The target is an IS6 family transposase.

Target sequence: MLSFDRLSGDSGCIELEFPEREATPEPAMKLGIRLHLAGLSLSDTVSILEMLGVDRHRSTVHRWVQKADLQPTGGAEPNHVAVDETVIQLNDERYWLYAAVDPDTNRLLHVRLYPTRTTAITSMFLSESREKHQVDDAVFLVNGAPWLQAACHRHGLRFQHVTHGNRNAVERVFREIKQRTNQFSNTFSHVEPSTAENWLQAFAFAWNQLI

Starting binder: SEELIREIYRLMEEALNIFNRLIRESPRGGLFNMLGKIMRFQSRHFLSKVKREVASGEVTEAELREYVETAKGLLGIARWLWRKYLEAVRRARQ

Structure prediction before any mutation:
């Protein structure tokens, strides 16, 4: 049950690590990354940096996020794992966004973007989640999707069907991702799936630090 | 000079007051709450650095002029974020 209230103050600030050999001063890059991942558009992030005397293009700030290669940490041992998927549009093509969240802490455990939604893809997502975290003893909370239930069964994972998904921790994550990726798409007219995947990892990292 | 130092402290007090107000009044966990916390942290860090350098007596007039410009920038950001927040509140009422 992480919230911004628990991340407020000095301990609530994002700690970022990235390569030291970037030409732009490190404090400016860290600030730009933090502002953008907190939800500020690339254009507005550039505007804030300009007020501090740092004049950079939107594409440079985007590249900073990509180069930072931020990854959420593994090793969680949750009691519950809420798993769901949703559709997002990327360059007029449909992609499937999968997420696993610990509803007790609001920690985003795993997030992936796939071109299809199949039982095989769902099984791959669960395998990745199991490799990254200690989830074998958790109860998986799944929402109406037969392929999710089938994949949990095939992995020998305990699961429960949850029918009230609109208040689910996963739906809050999806809502935020969709809002931010709409802003991202408006800033860039053509985004590679791998670029979007890297951004999702950076989002998950920041989510766990901020929320 | 002492005039530059007083100007820096005046600008920073005003900026931090706005960031504190933004954090207090915006929804917890929302965009403006997070942006306020980020900018408050950065502003406090900057102010702490200035105070250390002033106390050591090692700061130059040229450095102080640069710090005034940074403080003006931070105040500008505080005012800009506050206006964006008020704009967002008005849109939500419609």
């Amino acid at each position: 049950m992480l919230s911004f209230d628990r991340l407020s103050g000095d301990s609530g600030c994002i700690e970022l690590e990235f390569p030291e050999r970037e030409a732009t001063p490190e404090p400016a890059m860290k600030l730009g990354i933090r502002l953008h991942l907190a939800g500020l558009s690339l254009s507005d992030t550039v505007s804030i940096l300009e007020m501090l005397g740092v004049d950079r293009h939107r594409s440079t700030v985007h590249r900073w996020v990509q180069k930072a290669d931020l990854q959420p940490t593994g090793g969680a041992e949750p009691n519950h794992v809420a798993v769901d998927e949703t559709v997002i549009q990327l360059n007029d093509e449909r992609y499937w966004l999968y997420a696993a969240v610990d509803p007790d802490t609001n920690r985003l455990l795993h997030v992936r973007l796939y071109p299809t939604r199949t039982t095989a893809i769902t099984s791959m997502f669960l395998s990745e989640s199991r490799e990254k975290h200690q989830v074998d003893d958790a109860v998986f909370l799944v929402n109406g999707a037969p392929w999710l239930q089938a994949a949990c069964h095939r992995h020998g994972l305990r699961f429960q069907h949850v029918t009230h998904g609109n208040r689910n921790a996963v739906e809050r994550v999806f809502r935020e991702i969709k809002q931010r990726t709409n802003q991202f798409s408006n800033t860039f007219s053509h985004v590679e799936p791998s670029t979007a995947e890297n951004w999702l990892q950076a989002f998950a990292f920041a989510w766990n630090q901020l929320i | 000079s002492e005039e530059l130092i007083r100007e820096i402290y005046r600008l920073m007090e005003e900026a931090l007051n706005i960031f504190n107000r933004l954090i207090r009044e915006s929804p917890r966990g929302g965009l403006f709450n997070m942006l306020g916390k980020i900018m408050r942290f950065q502003s406090r860090h900057f102010l702490s650095k200035v105070k250390r350098e002033v106390a050591s007596g090692e700061v130059t007039e040229a450095e102080l002029r640069e710090y005034v410009e940074t403080a003006k920038g931070l105040l500008g950001i505080a005012r800009w974020l506050w206006r964006k927040y008020l704009e967002a509140v008005r849109r939500a009422r419609q």

All structures and binding effects here are computed rather than measured, and they may be mistaken.

What happens if the binder takes four swaps: methionine 34 to leucine, lysine 37 to asparagine, arginine 40 to asparagine and isoleucine 77 to tryptophan? Met34 rests against the target's Ala38 and Leu210, Lys37 against Ser8, and Ile77 against Ile48, Met51 and Leu52; Arg40 has no steady partner. The variant is predicted to diminish binding greatly, with no reliable placement on the target. Tryptophan may be too bulky, but no swap can be singled out.

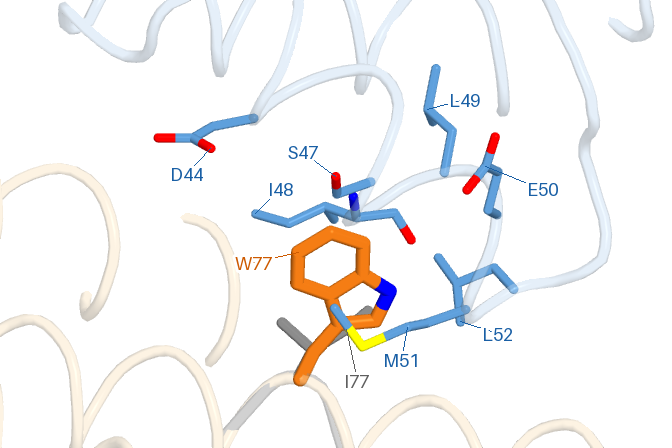
Isoleucine 77 to tryptophan, overlaid on the earlier pose near target Ile48, Met51 and Leu52, with the old side chain gray, the new orange and the target blue. Only one of the repeated predictions is pictured each time, with dashes for its possible hydrogen bonds; the discussion ignores those that don't recur across predictions.

How about glycine 30 to alanine, leucine 35 to glutamine, leucine 74 to alanine and isoleucine 77 to lysine? Gly30 has no regular contact, Leu35 meets the target's Leu35 and Leu40, and Leu74 joins Ile77 at target Leu52. Predicted binding drops sharply, and the pose is uncertain. Putting polar groups against greasy surfaces is a plausible cause.

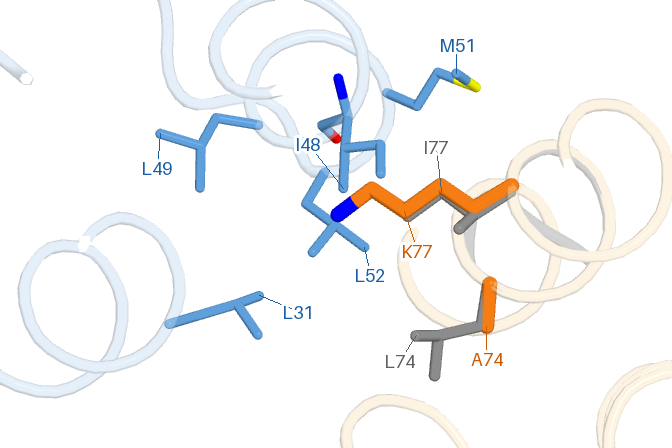
Isoleucine 77 to lysine and leucine 74 to alanine, overlaid on the earlier pose near target Ile48, Met51 and Leu52.

What does leucine 31 to lysine do? This second-helix residue lies against the target's Gly39. Predicted binding stays about level. Lysine keeps the contact, perhaps because its hydrocarbon stem can stand in for leucine.

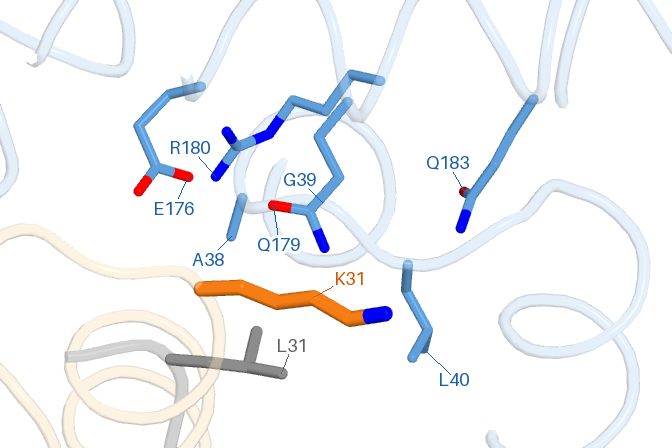
Leucine 31 to lysine beside target Ala38, Gly39 and Leu40.

What about leucine 35 to alanine? One helical turn along, this leucine presses on the target's Leu35 and Leu40. The swap is predicted to boost binding and joins the best design so far. Alanine only grazes target Leu35 and Ala38, but the binder's Arg28 now reaches Ile211, its Leu31 reaches Leu40 and its Met34 reaches Trp207. A smaller side chain may let the helix settle more snugly.

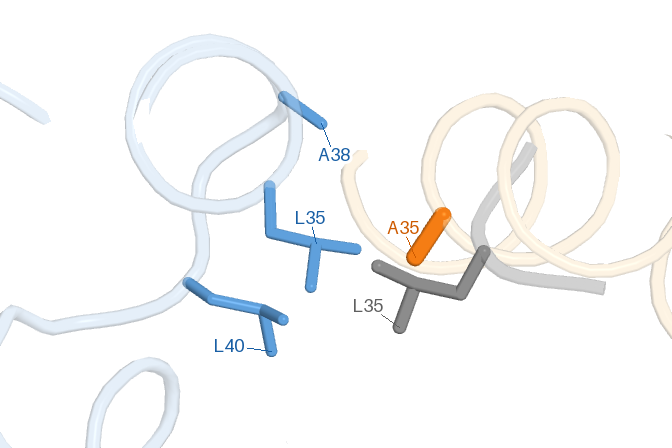
Leucine 35 to alanine beside target Leu35, Ala38 and Leu40.

How do arginine 28 to isoleucine, glutamate 66 to aspartate, isoleucine 77 to leucine and leucine 81 to lysine fare together? Arg28 touches the target's Ile211 and Ile77 its Ile48, Met51 and Leu52, while Glu66 brushes Leu2 and Leu81 brushes Leu40 and Ile48. They are predicted to diminish binding severely, leaving no dependable pose. A charge beside hydrophobic residues or a new shape at 77 could be responsible.

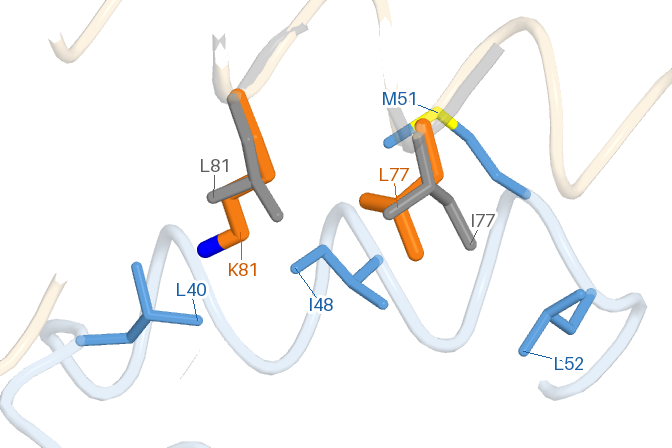
Isoleucine 77 to leucine and leucine 81 to lysine, overlaid on the earlier pose near target Leu40, Ile48, Met51 and Leu52.

And isoleucine 77 to serine alone? From the third helix, Ile77 covers the target's Ile48, Met51 and Leu52. The predicted loss of binding is large, and the complex is unresolved. Small, polar serine probably cannot cover this hydrophobic patch.

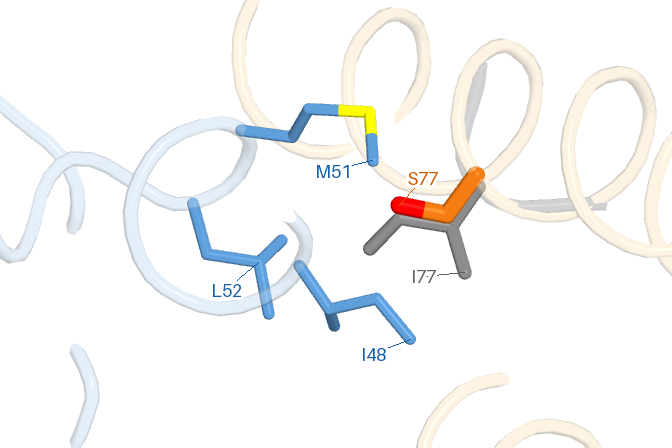
Isoleucine 77 to serine, overlaid on the earlier pose near target Ile48, Met51 and Leu52.

What comes of isoleucine 38 to valine? Ile38, in the second helix, nestles against the target's Arg34, Leu35 and Leu210. Removing just one carbon is predicted to diminish binding greatly, with no trustworthy pose. The site seems to need isoleucine's full reach.

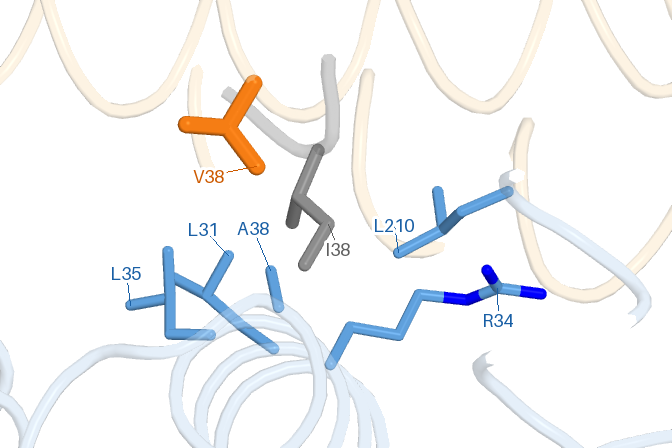
Isoleucine 38 to valine among target Arg34, Leu35, Ala38 and Leu210.

Does glycine 30 to serine matter? This loop residue now skims the target's Ala38, Glu176 and Arg180. Binding is predicted to be essentially unchanged. Serine still skims Glu176 and Arg180, while binder Lys84 loses a salt bridge to target Asp44. Glycine stays for now.

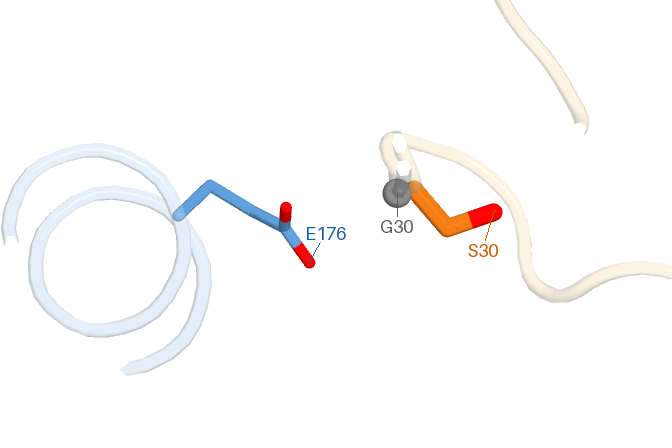
Glycine 30 to serine near target Glu176.

What if glycine 30 to serine comes with glutamine 42 to methionine, glycine 73 to alanine and tryptophan 80 to phenylalanine? Gln42 touches the target's Leu31, Gly73 skims Met51 and Leu52, and Trp80 lies over Asp44, Ile48 and Met51. The combination is predicted to boost binding, and all four swaps carry forward. Met42 adds target Leu7, Phe80 adds Ser47 and Lys84 rests against Asp44, though binder Met39 leaves target Leu35. Methionine plausibly suits its leucine neighbors, and alanine may steady the third helix, but the credit cannot be divided.

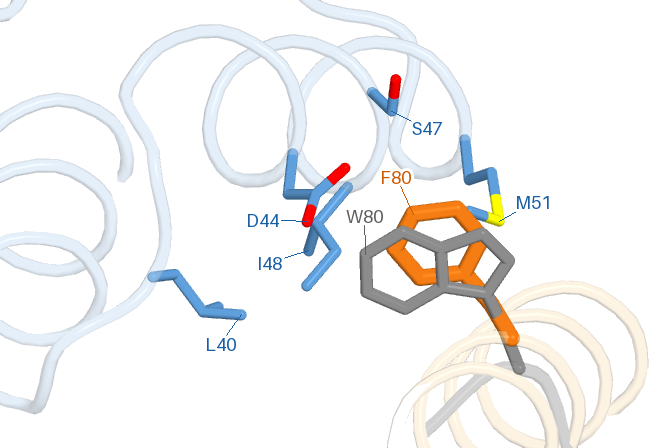
Tryptophan 80 to phenylalanine beside target Asp44, Ser47, Ile48 and Met51.

Where does alanine 35 to isoleucine lead? Ala35 sits lightly by the target's Leu35 and Ala38. This is predicted to diminish binding. Isoleucine presses on both and on Leu40, but binder Phe80 loses target Ser47 and binder Leu81 loses Leu40. As with the original leucine, bulk here may hold the rest of the binder away.

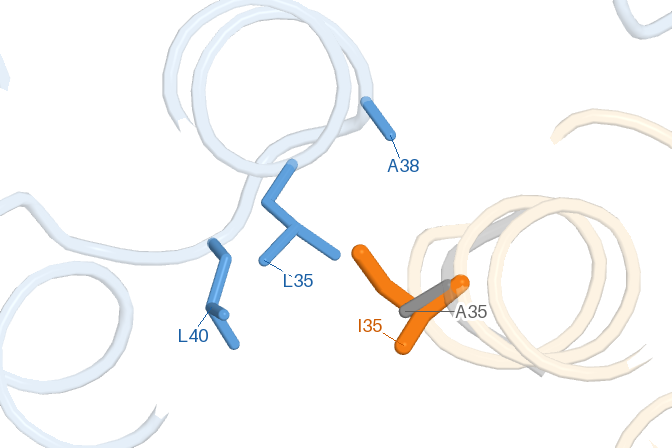
Alanine 35 to isoleucine beside target Leu35, Ala38 and Leu40.

What follows from arginine 28 to serine, phenylalanine 46 to valine, isoleucine 77 to valine and leucine 81 to tyrosine? Arg28 hydrogen-bonds to the backbone of target Ile211, Phe46 has no steady partner, Ile77 covers its usual patch, and Leu81 meets Leu40 and Ile48. Predicted binding falls steeply. Val77 keeps its partners and Val46 finds target Leu7, but Ser28 lacks the hydrogen bond, Tyr81 loses Ile48 and Phe80 loses Ser47. A poorer fit along the third helix may contribute.

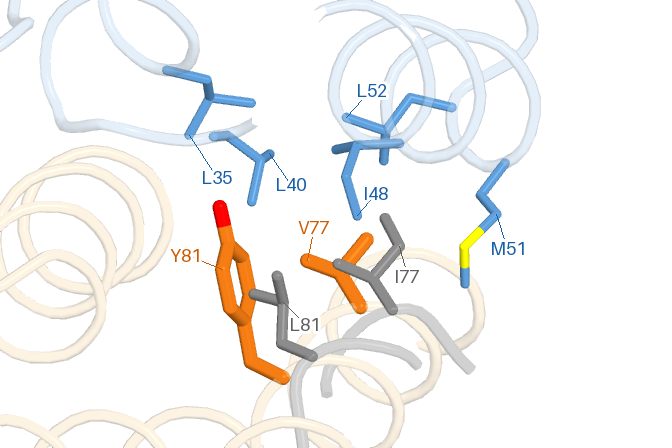
Isoleucine 77 to valine and leucine 81 to tyrosine near target Leu40, Ile48, Met51 and Leu52.

How does the binder take asparagine 20 to aspartate, arginine 28 to proline, leucine 31 to alanine and methionine 34 to phenylalanine? Asn20 has no lasting contact, Arg28 holds the target's Ile211, Leu31 touches Gly39 and Leu40, and Met34 touches Ala38, Trp207 and Leu210. Predicted binding hardly moves, so the swaps are left behind. Pro28 gives up Ile211 and Ala31 gives up Leu40, but Phe34 reaches the former, and binder Phe32 and Ala35 the latter. The gains may offset the losses.

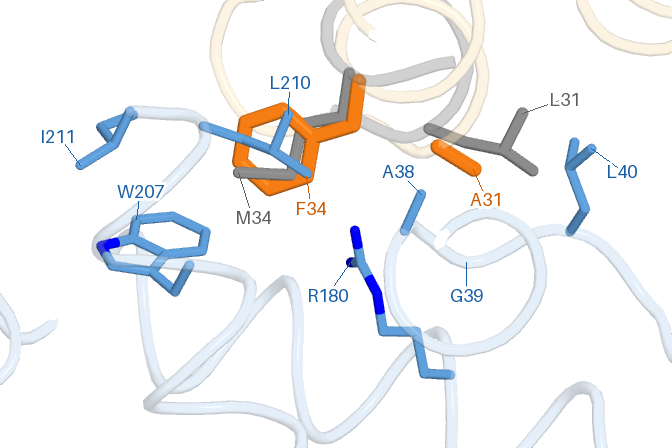
Methionine 34 to phenylalanine and leucine 31 to alanine near target Ala38, Gly39, Trp207, Leu210 and Ile211.

What about arginine 28 to leucine, leucine 31 to histidine, phenylalanine 46 to aspartate and tyrosine 67 to asparagine? Arg28 and Leu31 hold the target's Ile211, Gly39 and Leu40, while neither aromatic residue steadily touches the target. The variant is predicted to diminish binding heavily. Leu28 lacks the hydrogen bond and His31 loses Leu40, yet similar losses were just tolerated, so the contacts explain little. Removing the aromatics might unsettle the binder's own fold.

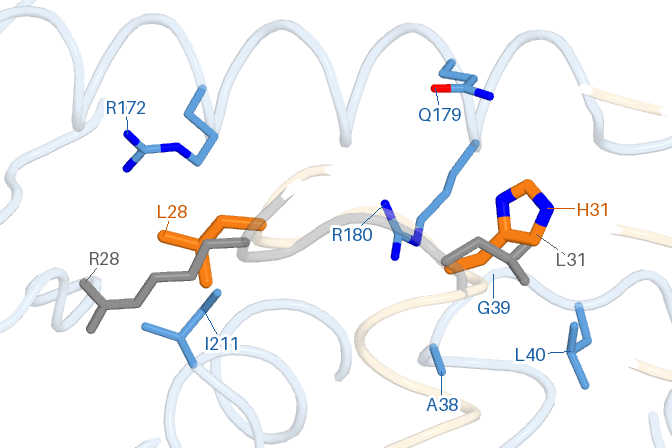
Leucine 31 to histidine and arginine 28 to leucine near target Gly39, Leu40, Arg172 and Ile211.

Does histidine 45 to asparagine make a difference? His45, in the second helix, just grazes the target's Arg6. No real change in binding is predicted, and histidine stays. Asparagine brushes target Arg6 through Gly9, and binder Glu63 gains a salt bridge to Arg6. Contacts with this possibly flexible loop may count for little.

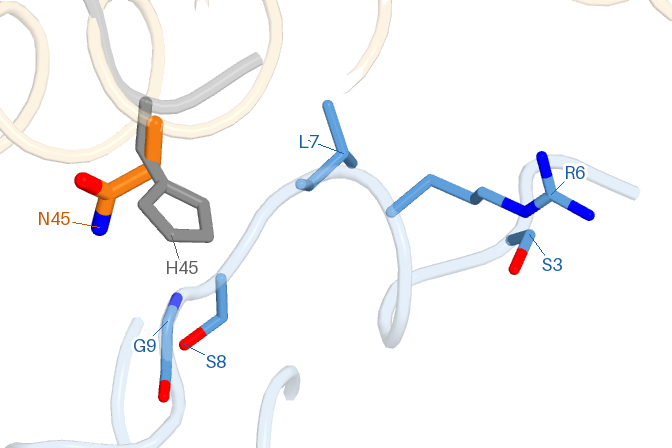
Histidine 45 to asparagine beside target Arg6, Leu7, Ser8 and Gly9.

What happens with methionine 42 to phenylalanine, leucine 74 to glutamine, glycine 76 to methionine and isoleucine 77 to methionine? Met42 touches the target's Leu7 and Leu31, Leu74 now has no steady partner, Gly76 skims Met51, and Ile77 covers Ile48, Met51 and Leu52. Together they are predicted to diminish binding greatly, and no convincing pose emerges. Crowding near target Met51 is one possible reason.

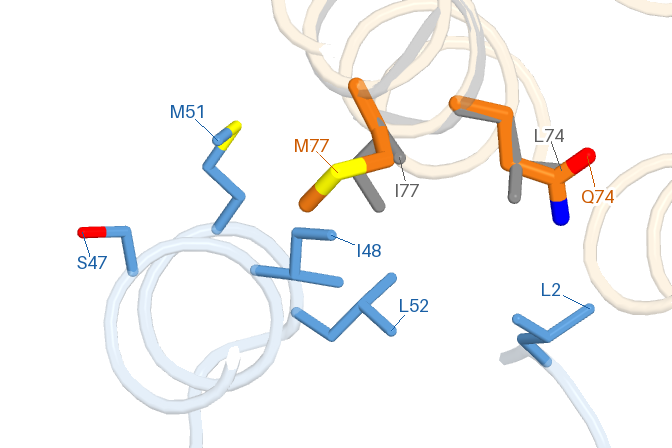
Isoleucine 77 to methionine and leucine 74 to glutamine, overlaid on the earlier pose near target Ile48, Met51 and Leu52.

The best design overall combines leucine 35 to alanine with glycine 30 to serine, glutamine 42 to methionine, glycine 73 to alanine and tryptophan 80 to phenylalanine. It is predicted to bind far better than the start, with a confidently modelled interface.

Final binder: SEELIREIYRLMEEALNIFNRLIRESPRGSLFNMAGKIMRFMSRHFLSKVKREVASGEVTEAELREYVETAKALLGIARFLWRKYLEAVRRARQ

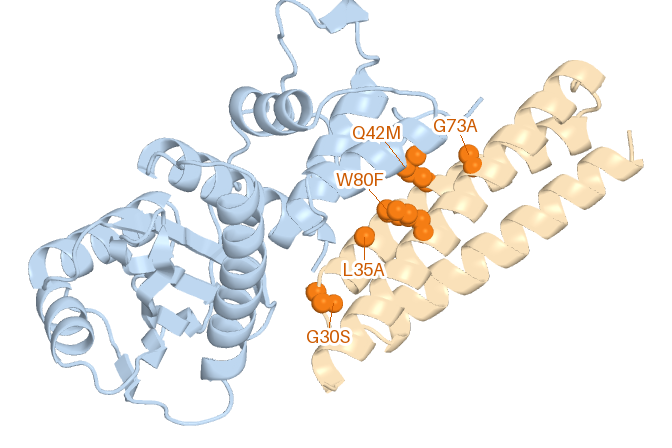
The final complex, with the target pale blue, the binder pale orange and side chains that differ from the start as orange spheres.

For this target, the predictions favor closely fitted hydrophobic side chains on two binder helices. One offers Ile38 to the target's Arg34, Leu35 and Leu210, flanked by Met34 at Trp207 and Met42 at Leu7 and Leu31, with a small alanine at 35. The other lays Ile77, Phe80 and Leu81 across the target's Leu40, Ile48, Met51 and Leu52. At the edges, binder Arg28 and Lys37 hydrogen-bond to the backbone of target Ile211 and Leu210, and Lys84 pairs with Asp44. Binder positions 30, 31 and 45 tolerate some variation.

The predictions argue against bulk at 35, shortening Ile38 and replacing Ile77. Every variant that changed Ile77 fared far worse, although only serine was tested alone.